Fitting a nanobody to an Mrr-like domain

A surface that mixes oily side chains with charges and exposed backbone poses an awkward problem: a binder must cover the greasy parts without stranding polar groups away from water. The target here, the Mrr-like N-terminal domain of a restriction system protein from the Parcubacteria group, offers such a surface across several helices and a flexible-looking tail.

The target sequence is MFKSSFPGKWGVEDLIVFSLYLSGKDKKQGLDFEDLTNECFKNFPQVFCLKKYPVWPDTRKLDRPLRDLRRKGLIKNDIKWRFFLTAKGEKIAREASKLLSQKKLFNF

The starting nanobody is DVQLQESGGGLVQAGGSLRLSCAASGSLSRFLNVGWWRQAPGKEREFVARIFTDGTTLLADSVKGRFTISIDSAENTLALQMNRLKPEDTAVYYCFARFGREYWGQGTQVTVSS

Co-folded model of the target and the binder:
Amino acid sequence: MFKSSFPGKWGVEDLIVFSLYLSGKDKKQGLDFEDLTNECFKNFPQVFCLKKYPVWPDTRKLDRPLRDLRRKGLIKNDIKWRFFLTAKGEKIAREASKLLSQKKLFNF
Amino acid sequence: DVQLQESGGGLVQAGGSLRLSCAASGSLSRFLNVGWWRQAPGKEREFVARIFTDGTTLLADSVKGRFTISIDSAENTLALQMNRLKPEDTAVYYCFARFGREYWGQGTQVTVSS
Repeated sequence: MFKSSFPGKWGVEDLIVFSLYLSGKDKKQGLDFEDLTNECFKNFPQVFCLKKYPVWPDTRKLDRPLRDLRRKGLIKNDIKWRFFLTAKGEKIAREASKLLSQKKLFNF
Repeated sequence: DVQLQESGGGLVQAGGSLRLSCAASGSLSRFLNVGWWRQAPGKEREFVARIFTDGTTLLADSVKGRFTISIDSAENTLALQMNRLKPEDTAVYYCFARFGREYWGQGTQVTVSS
């Protein structure tokens, strides 16, 4: 997870975890699938858009990564299928967020 | 928080060019993405262009091949080069940035006469 200090080199699982982390600073309830897709799309539309219609989100980009993240113990869901970071997921995302606040995100 | 200010709007004849700029009170390099949206009278605000941390860009179909988005990190400015302008491009253009929160400028008017 987060093998590079540059978000442009992050994998899809990293982007989902980070998007969930950023949203969680203002919300305690977690995000259902549609809200999480929207957050990922708003943060990283270059990854989560439909390639032919890039103003629209591609919900299929989350299916397998969400299952893999749950298996790795980085995210969890409640009975209403709202997604949360686990303590492990939050620690990793918080550390990545600290490094980004100290660096330029556009490497020009 | 971060304040965004657009400039470079104005009146131009169809076929002409304009270059919009957006200055930020904080470093643009700290956002996940930055870009431009526009709103014509009586219509909803629509996406125009974005640039991402890996340098890739995303443009709306209606402006592909005519508009170019860029960042000048030395000047801390976001630019939108608009070529071959059409009357349909007439709108208020807004600078946009995102990192968890969304930040918007006040807008600059672009008017393209036929």

Residues are numbered sequentially along each chain, not by an antibody scheme. All structures and outcomes here come from computation, with nothing measured in an assay. Each mutant is made from, and compared with, the best design so far, called the incumbent. Replacements are always in the binder.

Here aspartate in place of Ser29, together with lysine in place of Arg98, is predicted to lower binding sharply. Ser29, in CDR1, hydrogen bonds backbone to backbone with the target's Leu105 and Phe106. Arg98, in CDR3, forms a salt bridge with the target's Glu39, lies against Lys42 and hydrogen bonds to Asn43. The mutant has no reliable modelled pose, and the blame cannot be divided between its replacements.

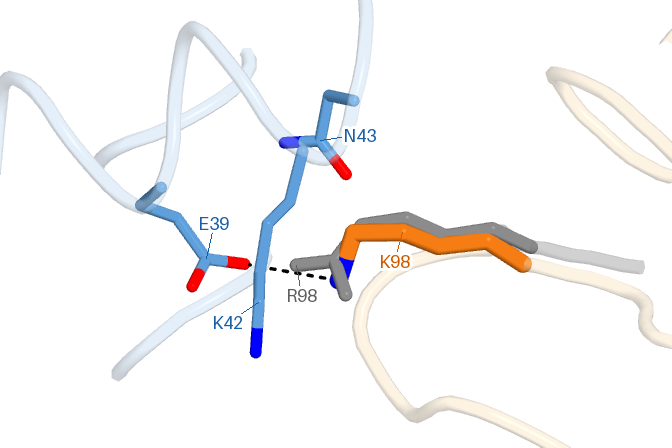
Lysine in place of Arg98 near the target's Glu39, Lys42 and Asn43, with the old side chain gray, the new one orange and target residues blue. Here and below, any dashes link polar atoms that lie close in one sampled model; the text counts only contacts that most of the models share.

The thing to know about glycine in place of Asp54 is that it leaves the predicted interaction essentially alone. This CDR2 aspartate only grazes the target's Gly8, and the glycine only grazes Leu105, so there seems little to lose in this pose. The incumbent stays.

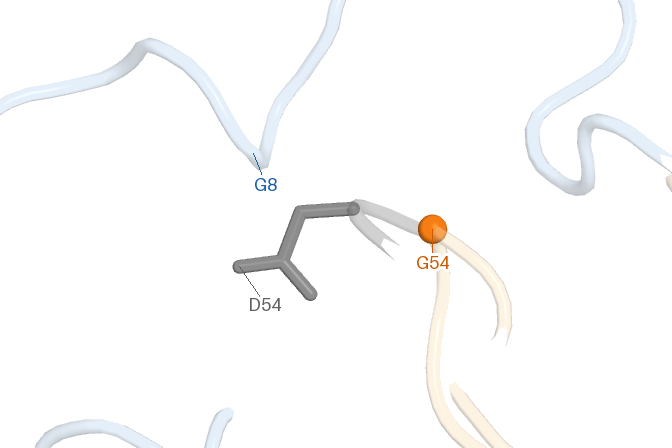
Glycine in place of Asp54, with the target's Gly8.

Glutamine in place of Phe52 leaves the nanobody a stronger predicted binder. Both side chains rest on the target's Pro45 and Gln46 from CDR2, but glutamine adds a hydrogen bond to the backbone of Gln46. A flexible amide plausibly suits this partly polar spot better than an aromatic ring. Although the binder's Ser29 stops packing on the target's Phe106, this mutant becomes the incumbent.

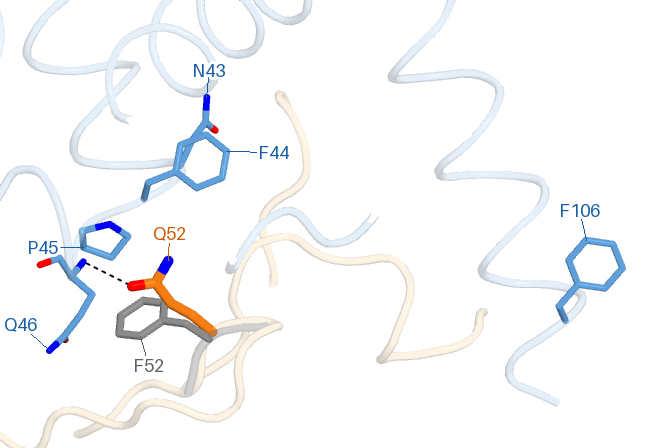
Glutamine in place of Phe52, with the target's Pro45, Gln46 and nearby residues.

Histidine in place of Asn33, with alanine in place of Gly55, leaves the modelled hold on the target about as it was. Asn33, in CDR1, hydrogen bonds to the backbone of the target's Lys42 and Asn43. Histidine keeps the Lys42 bond and trades the other for packing on Pro45, while position 55 makes no lasting contact either way. The binder's Arg98 gains a bond to the target backbone and Gln52 loses one. Neither replacement is kept.

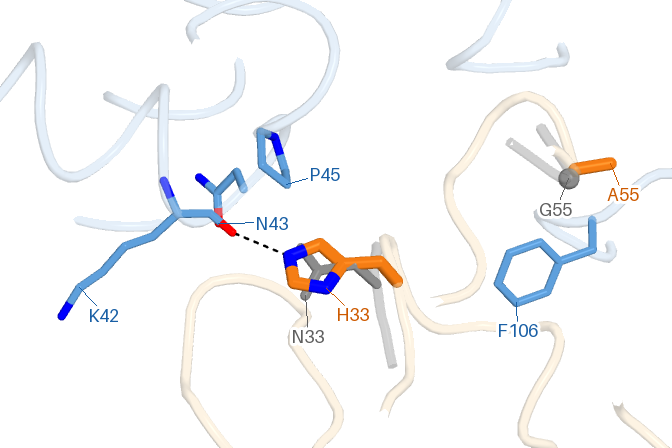
Histidine in place of Asn33 and alanine in place of Gly55, with the target's Lys42, Asn43, Pro45 and Phe106.

Here isoleucine in place of Leu32 lowers predicted binding. Both isomers reach from CDR1 to the target's Asn43 and Phe44, though the binder's Gln52 loses its backbone hydrogen bond. The previous mutant loses that bond at no net cost, so the contacts explain little. Branching closer to the backbone may simply fit less well.

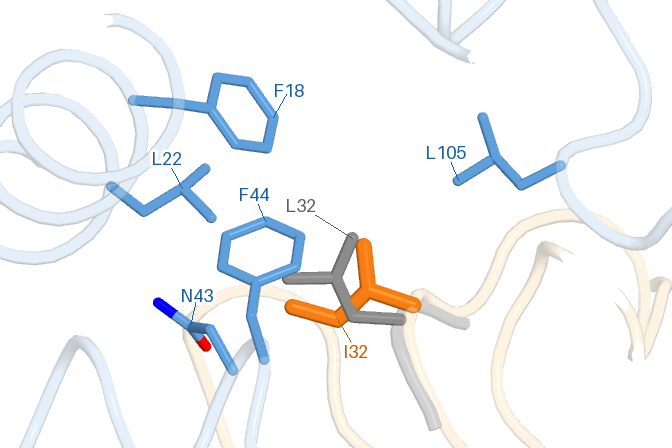
Isoleucine in place of Leu32, with the target's Phe18, Leu22, Asn43, Phe44 and Leu105.

The thing to know about threonine in place of Arg98, paired with methionine in place of Phe99, is that it greatly weakens the predicted interaction. No dependable pose emerges. Threonine is short and uncharged, a poor stand-in for the arginine that reaches the target's Glu39. Methionine removes the ring that sits on the target's Phe18, Leu22 and Leu100. Either loss could matter.

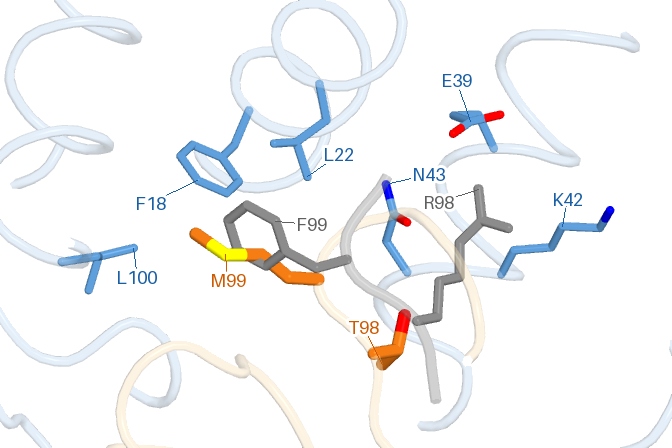
Threonine in place of Arg98 and methionine in place of Phe99, with the target's Phe18, Leu22, Glu39, Lys42, Asn43 and Leu100.

Histidine in place of Asn33, now on its own, leaves the nanobody an equally good binder by prediction. Again the ring keeps the bond to the target's Lys42 backbone and leans on Pro45, giving up the bond to Asn43, while the binder's Arg98 also bonds to the Lys42 backbone. The exchange looks even, and Asn33 remains.

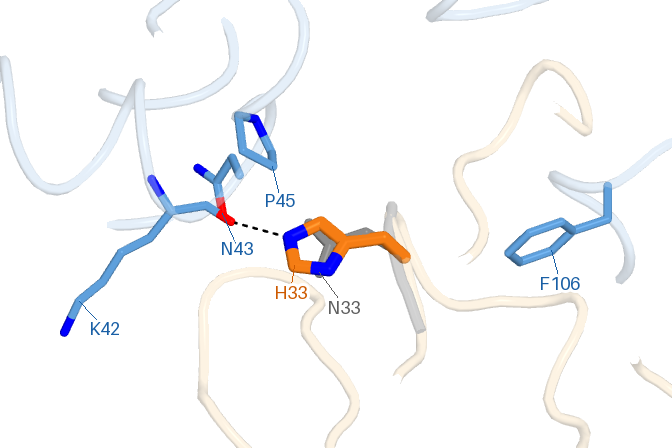
Histidine in place of Asn33, with the target's Lys42, Asn43, Pro45 and Phe106.

Tyrosine in place of Gln52 leaves the computed hold looser than the incumbent's. It covers the target's Pro45 and Gln46 but, like the original phenylalanine, makes no bond to the Gln46 backbone. Extra packing elsewhere, on the target's Phe106 and Phe108, does not compensate. With both rings trailing glutamine, a slimmer polar side chain appears to suit this position.

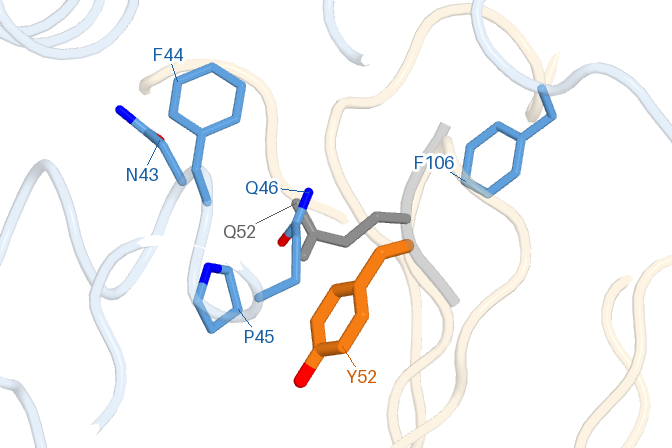
Tyrosine in place of Gln52, with the target's Pro45, Gln46 and nearby residues.

Here lysine in place of Arg30 keeps predicted binding steady. In the incumbent, this CDR1 arginine only brushes the target's Ser101 and Leu105. Lysine hydrogen bonds to the backbone of Ser101 and Lys103, but bonds to an exposed tail may be worth little more than the bonds to water they replace. Arg30 stays.

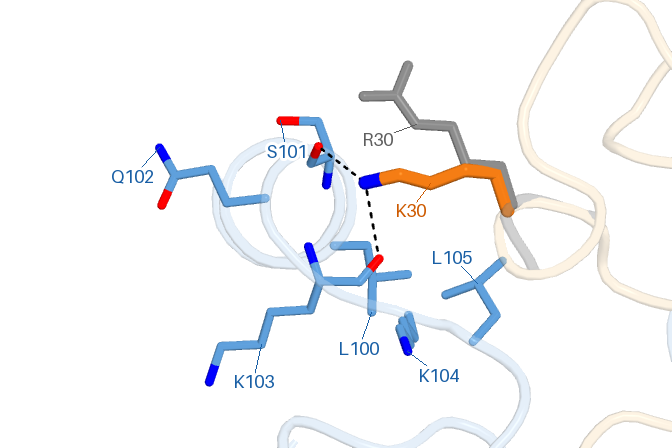
Lysine in place of Arg30, with the target's Leu100 through Leu105.

The thing to know about leucine in place of Arg98 is that it severely weakens the modelled interaction. The mutant finds no trustworthy pose, and this time a single replacement is responsible. Leucine can supply neither the salt bridge to the target's Glu39 nor the hydrogen bond to Asn43. Arginine's long reach and charged, hydrogen-bonding tip seem to outweigh any repulsion from the target's nearby Lys42.

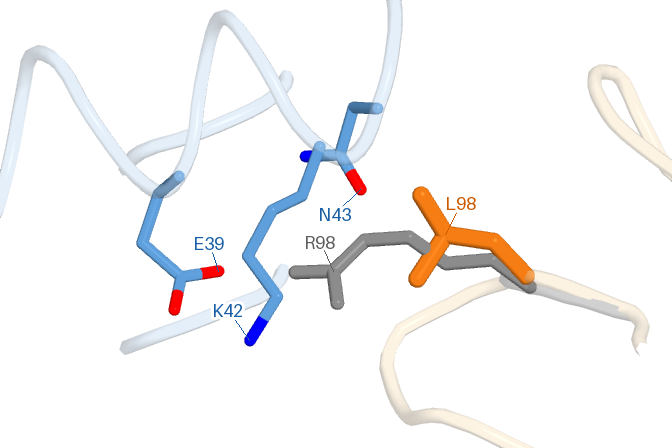
Leucine in place of Arg98, laid onto the earlier design's pose, with the target's Glu39, Lys42 and Asn43.

Arginine in place of Leu32 leaves the nanobody a far weaker predicted binder. Leucine's packing on the target's Asn43 and Phe44 gives way to no convincing pose at all. A long, charged side chain probably fits poorly beside the target's oily Phe18, Leu22 and Phe44.

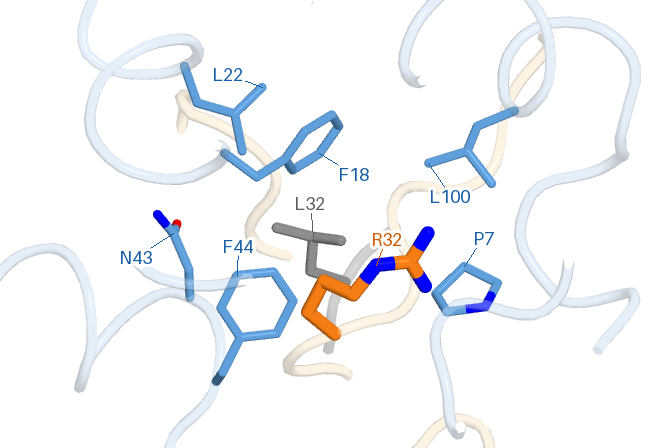
Arginine in place of Leu32, with the target's Pro7, Phe18, Leu22, Asn43, Phe44 and Leu100.

Histidine in place of Leu28 leaves the predicted hold tighter. This CDR1 leucine has no consistent contact, and histidine only skims the target's Ser101 and Leu105, but the pose shifts. The binder's Ala24 now packs on the target's Phe106, while Arg30 packs on Phe108 and bonds backbone to backbone with Leu100. The binder's Gln52 loses its backbone bond. The benefit is probably indirect, arising from how the loop and tail settle together. This mutant is the new incumbent.

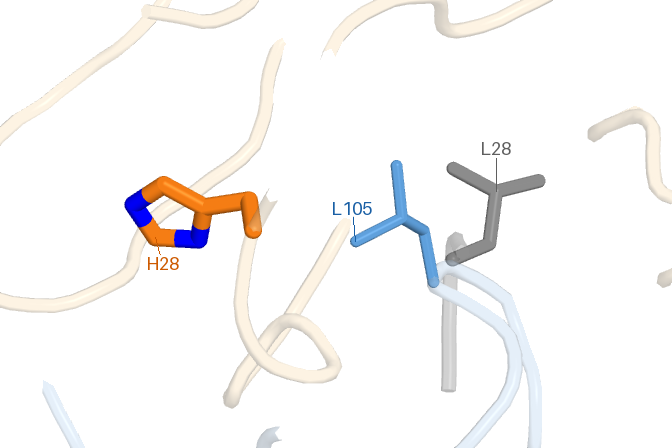
Histidine in place of Leu28, with the old binder laid onto the new pose and the target's Leu105 drawn.

Here tyrosine in place of Leu32 lowers computed binding steeply. The ring touches more of the target, spanning Pro7, Phe18, Leu22, Phe44 and Leu100. However, the binder's Arg30 loses its backbone bond to the target's Leu100 and its packing on Phe108, and the binder's Asn33 loses its bond to Asn43. The bulk seems to unsettle its neighbors, and burying a hydroxyl may add to the cost.

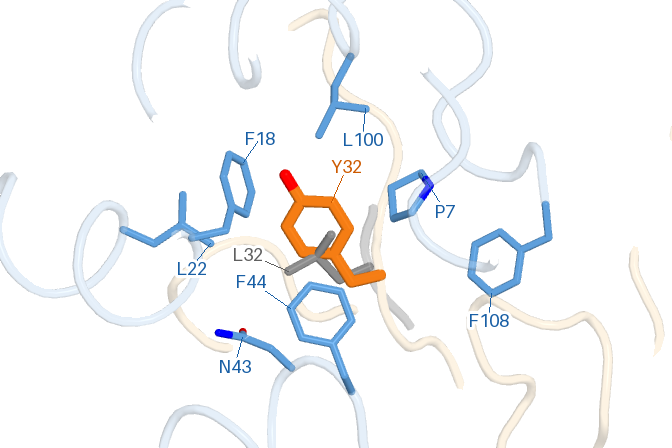
Tyrosine in place of Leu32, with the target's Pro7, Phe18, Leu22, Asn43, Phe44, Leu100 and Phe108.

The thing to know about histidine in place of Asn33, combined with valine in place of Ile51, is that it strengthens the predicted interaction. Histidine makes its familiar contacts with the target's Lys42 and Pro45, and the smaller valine, in CDR2, keeps isoleucine's contact with Phe108. The binder's Asp54 gains a hydrogen bond to the target's Gln46, while Thr53 loses one to the Asn43 backbone. Histidine alone is neutral in an earlier design, but the pose has since moved and valine is untested alone, so the credit belongs to the pair. Both are carried forward.

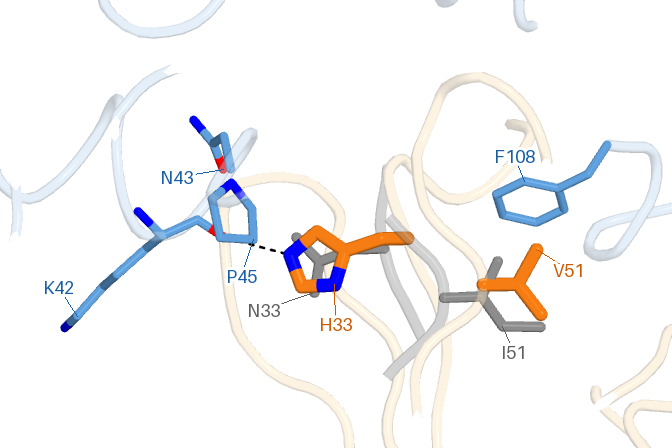
Histidine in place of Asn33 and valine in place of Ile51, with the target's Lys42, Asn43, Pro45 and Phe108.

Aspartate in place of Ser27, along with tyrosine in place of Arg98, leaves the nanobody a weaker binder in the model. Position 27 stays clear of the target before and after. Tyrosine still lies against the target's Lys42 and Asn43 but lacks the Glu39 salt bridge and the Asn43 hydrogen bond. That loss is the likelier cause, though the aspartate cannot be ruled out.

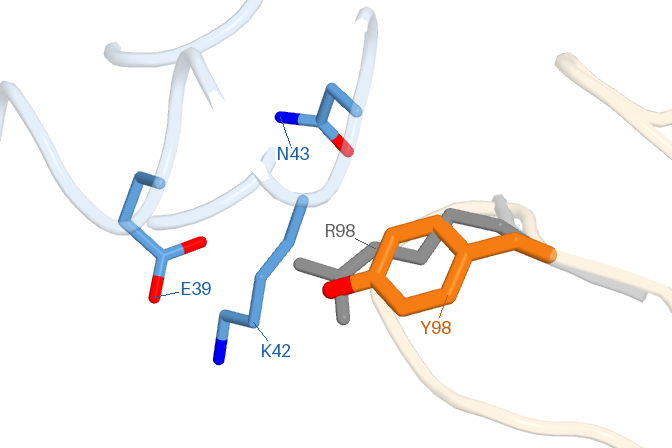
Tyrosine in place of Arg98, with the target's Glu39, Lys42 and Asn43.

Phenylalanine in place of Leu32 leaves the expected hold looser. It keeps leucine's contacts with the target's Asn43 and Phe44 and adds Pro7, Phe18 and Leu22. As with tyrosine, though, the binder's Arg30 comes off the target's Phe108. Even without a hydroxyl, a ring appears to fit worse than leucine, and the incumbent stands.

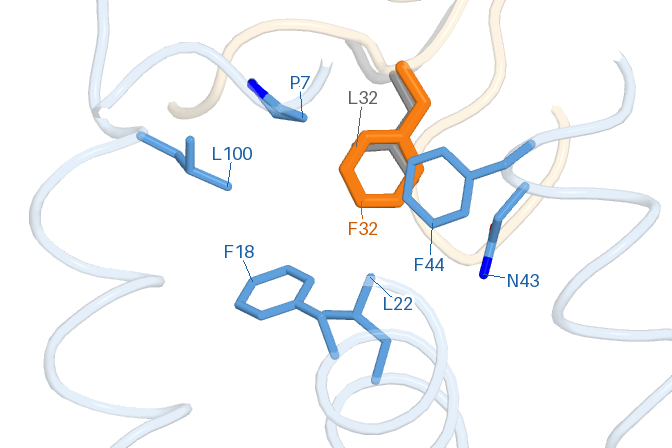
Phenylalanine in place of Leu32, with the target's Pro7, Phe18, Leu22, Asn43, Phe44 and Leu100.

The best design overall carries His28, His33, Val51 and Gln52. It is predicted to bind far better than the starting nanobody, with a confidently modelled interface.

Its sequence is DVQLQESGGGLVQAGGSLRLSCAASGSHSRFLHVGWWRQAPGKEREFVARVQTDGTTLLADSVKGRFTISIDSAENTLALQMNRLKPEDTAVYYCFARFGREYWGQGTQVTVSS

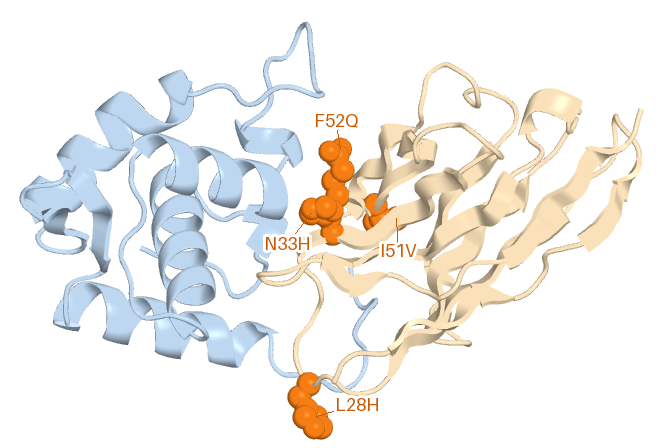
The whole final complex, with the target pale blue, the binder pale orange and side chains that differ from the start as orange spheres.

For this target, the predictions favor arginine at binder position 98, facing the target's Glu39 and Asn43, and leucine at 32, against Asn43 and Phe44. The binder's Phe99 covers the target's Phe18, Leu22 and Leu100, although it is never varied alone. Along the target's Lys42 to Gln46, the preference is for polar side chains: glutamine at 52, and histidine or asparagine at 33.

The target's tail takes backbone hydrogen bonds from the binder's Arg30 and Phe31, and rests Phe106 and Phe108 on nonpolar binder residues such as Val34, Val51, Ile71 and Leu78. Histidine at 28 is favored, apparently for the pose it brings. The predictions argue against giving up Arg98, placing a ring at 52, or filling position 32 with a charge, a ring or even leucine's isomer. Touching more of the target is no guarantee of better predicted binding.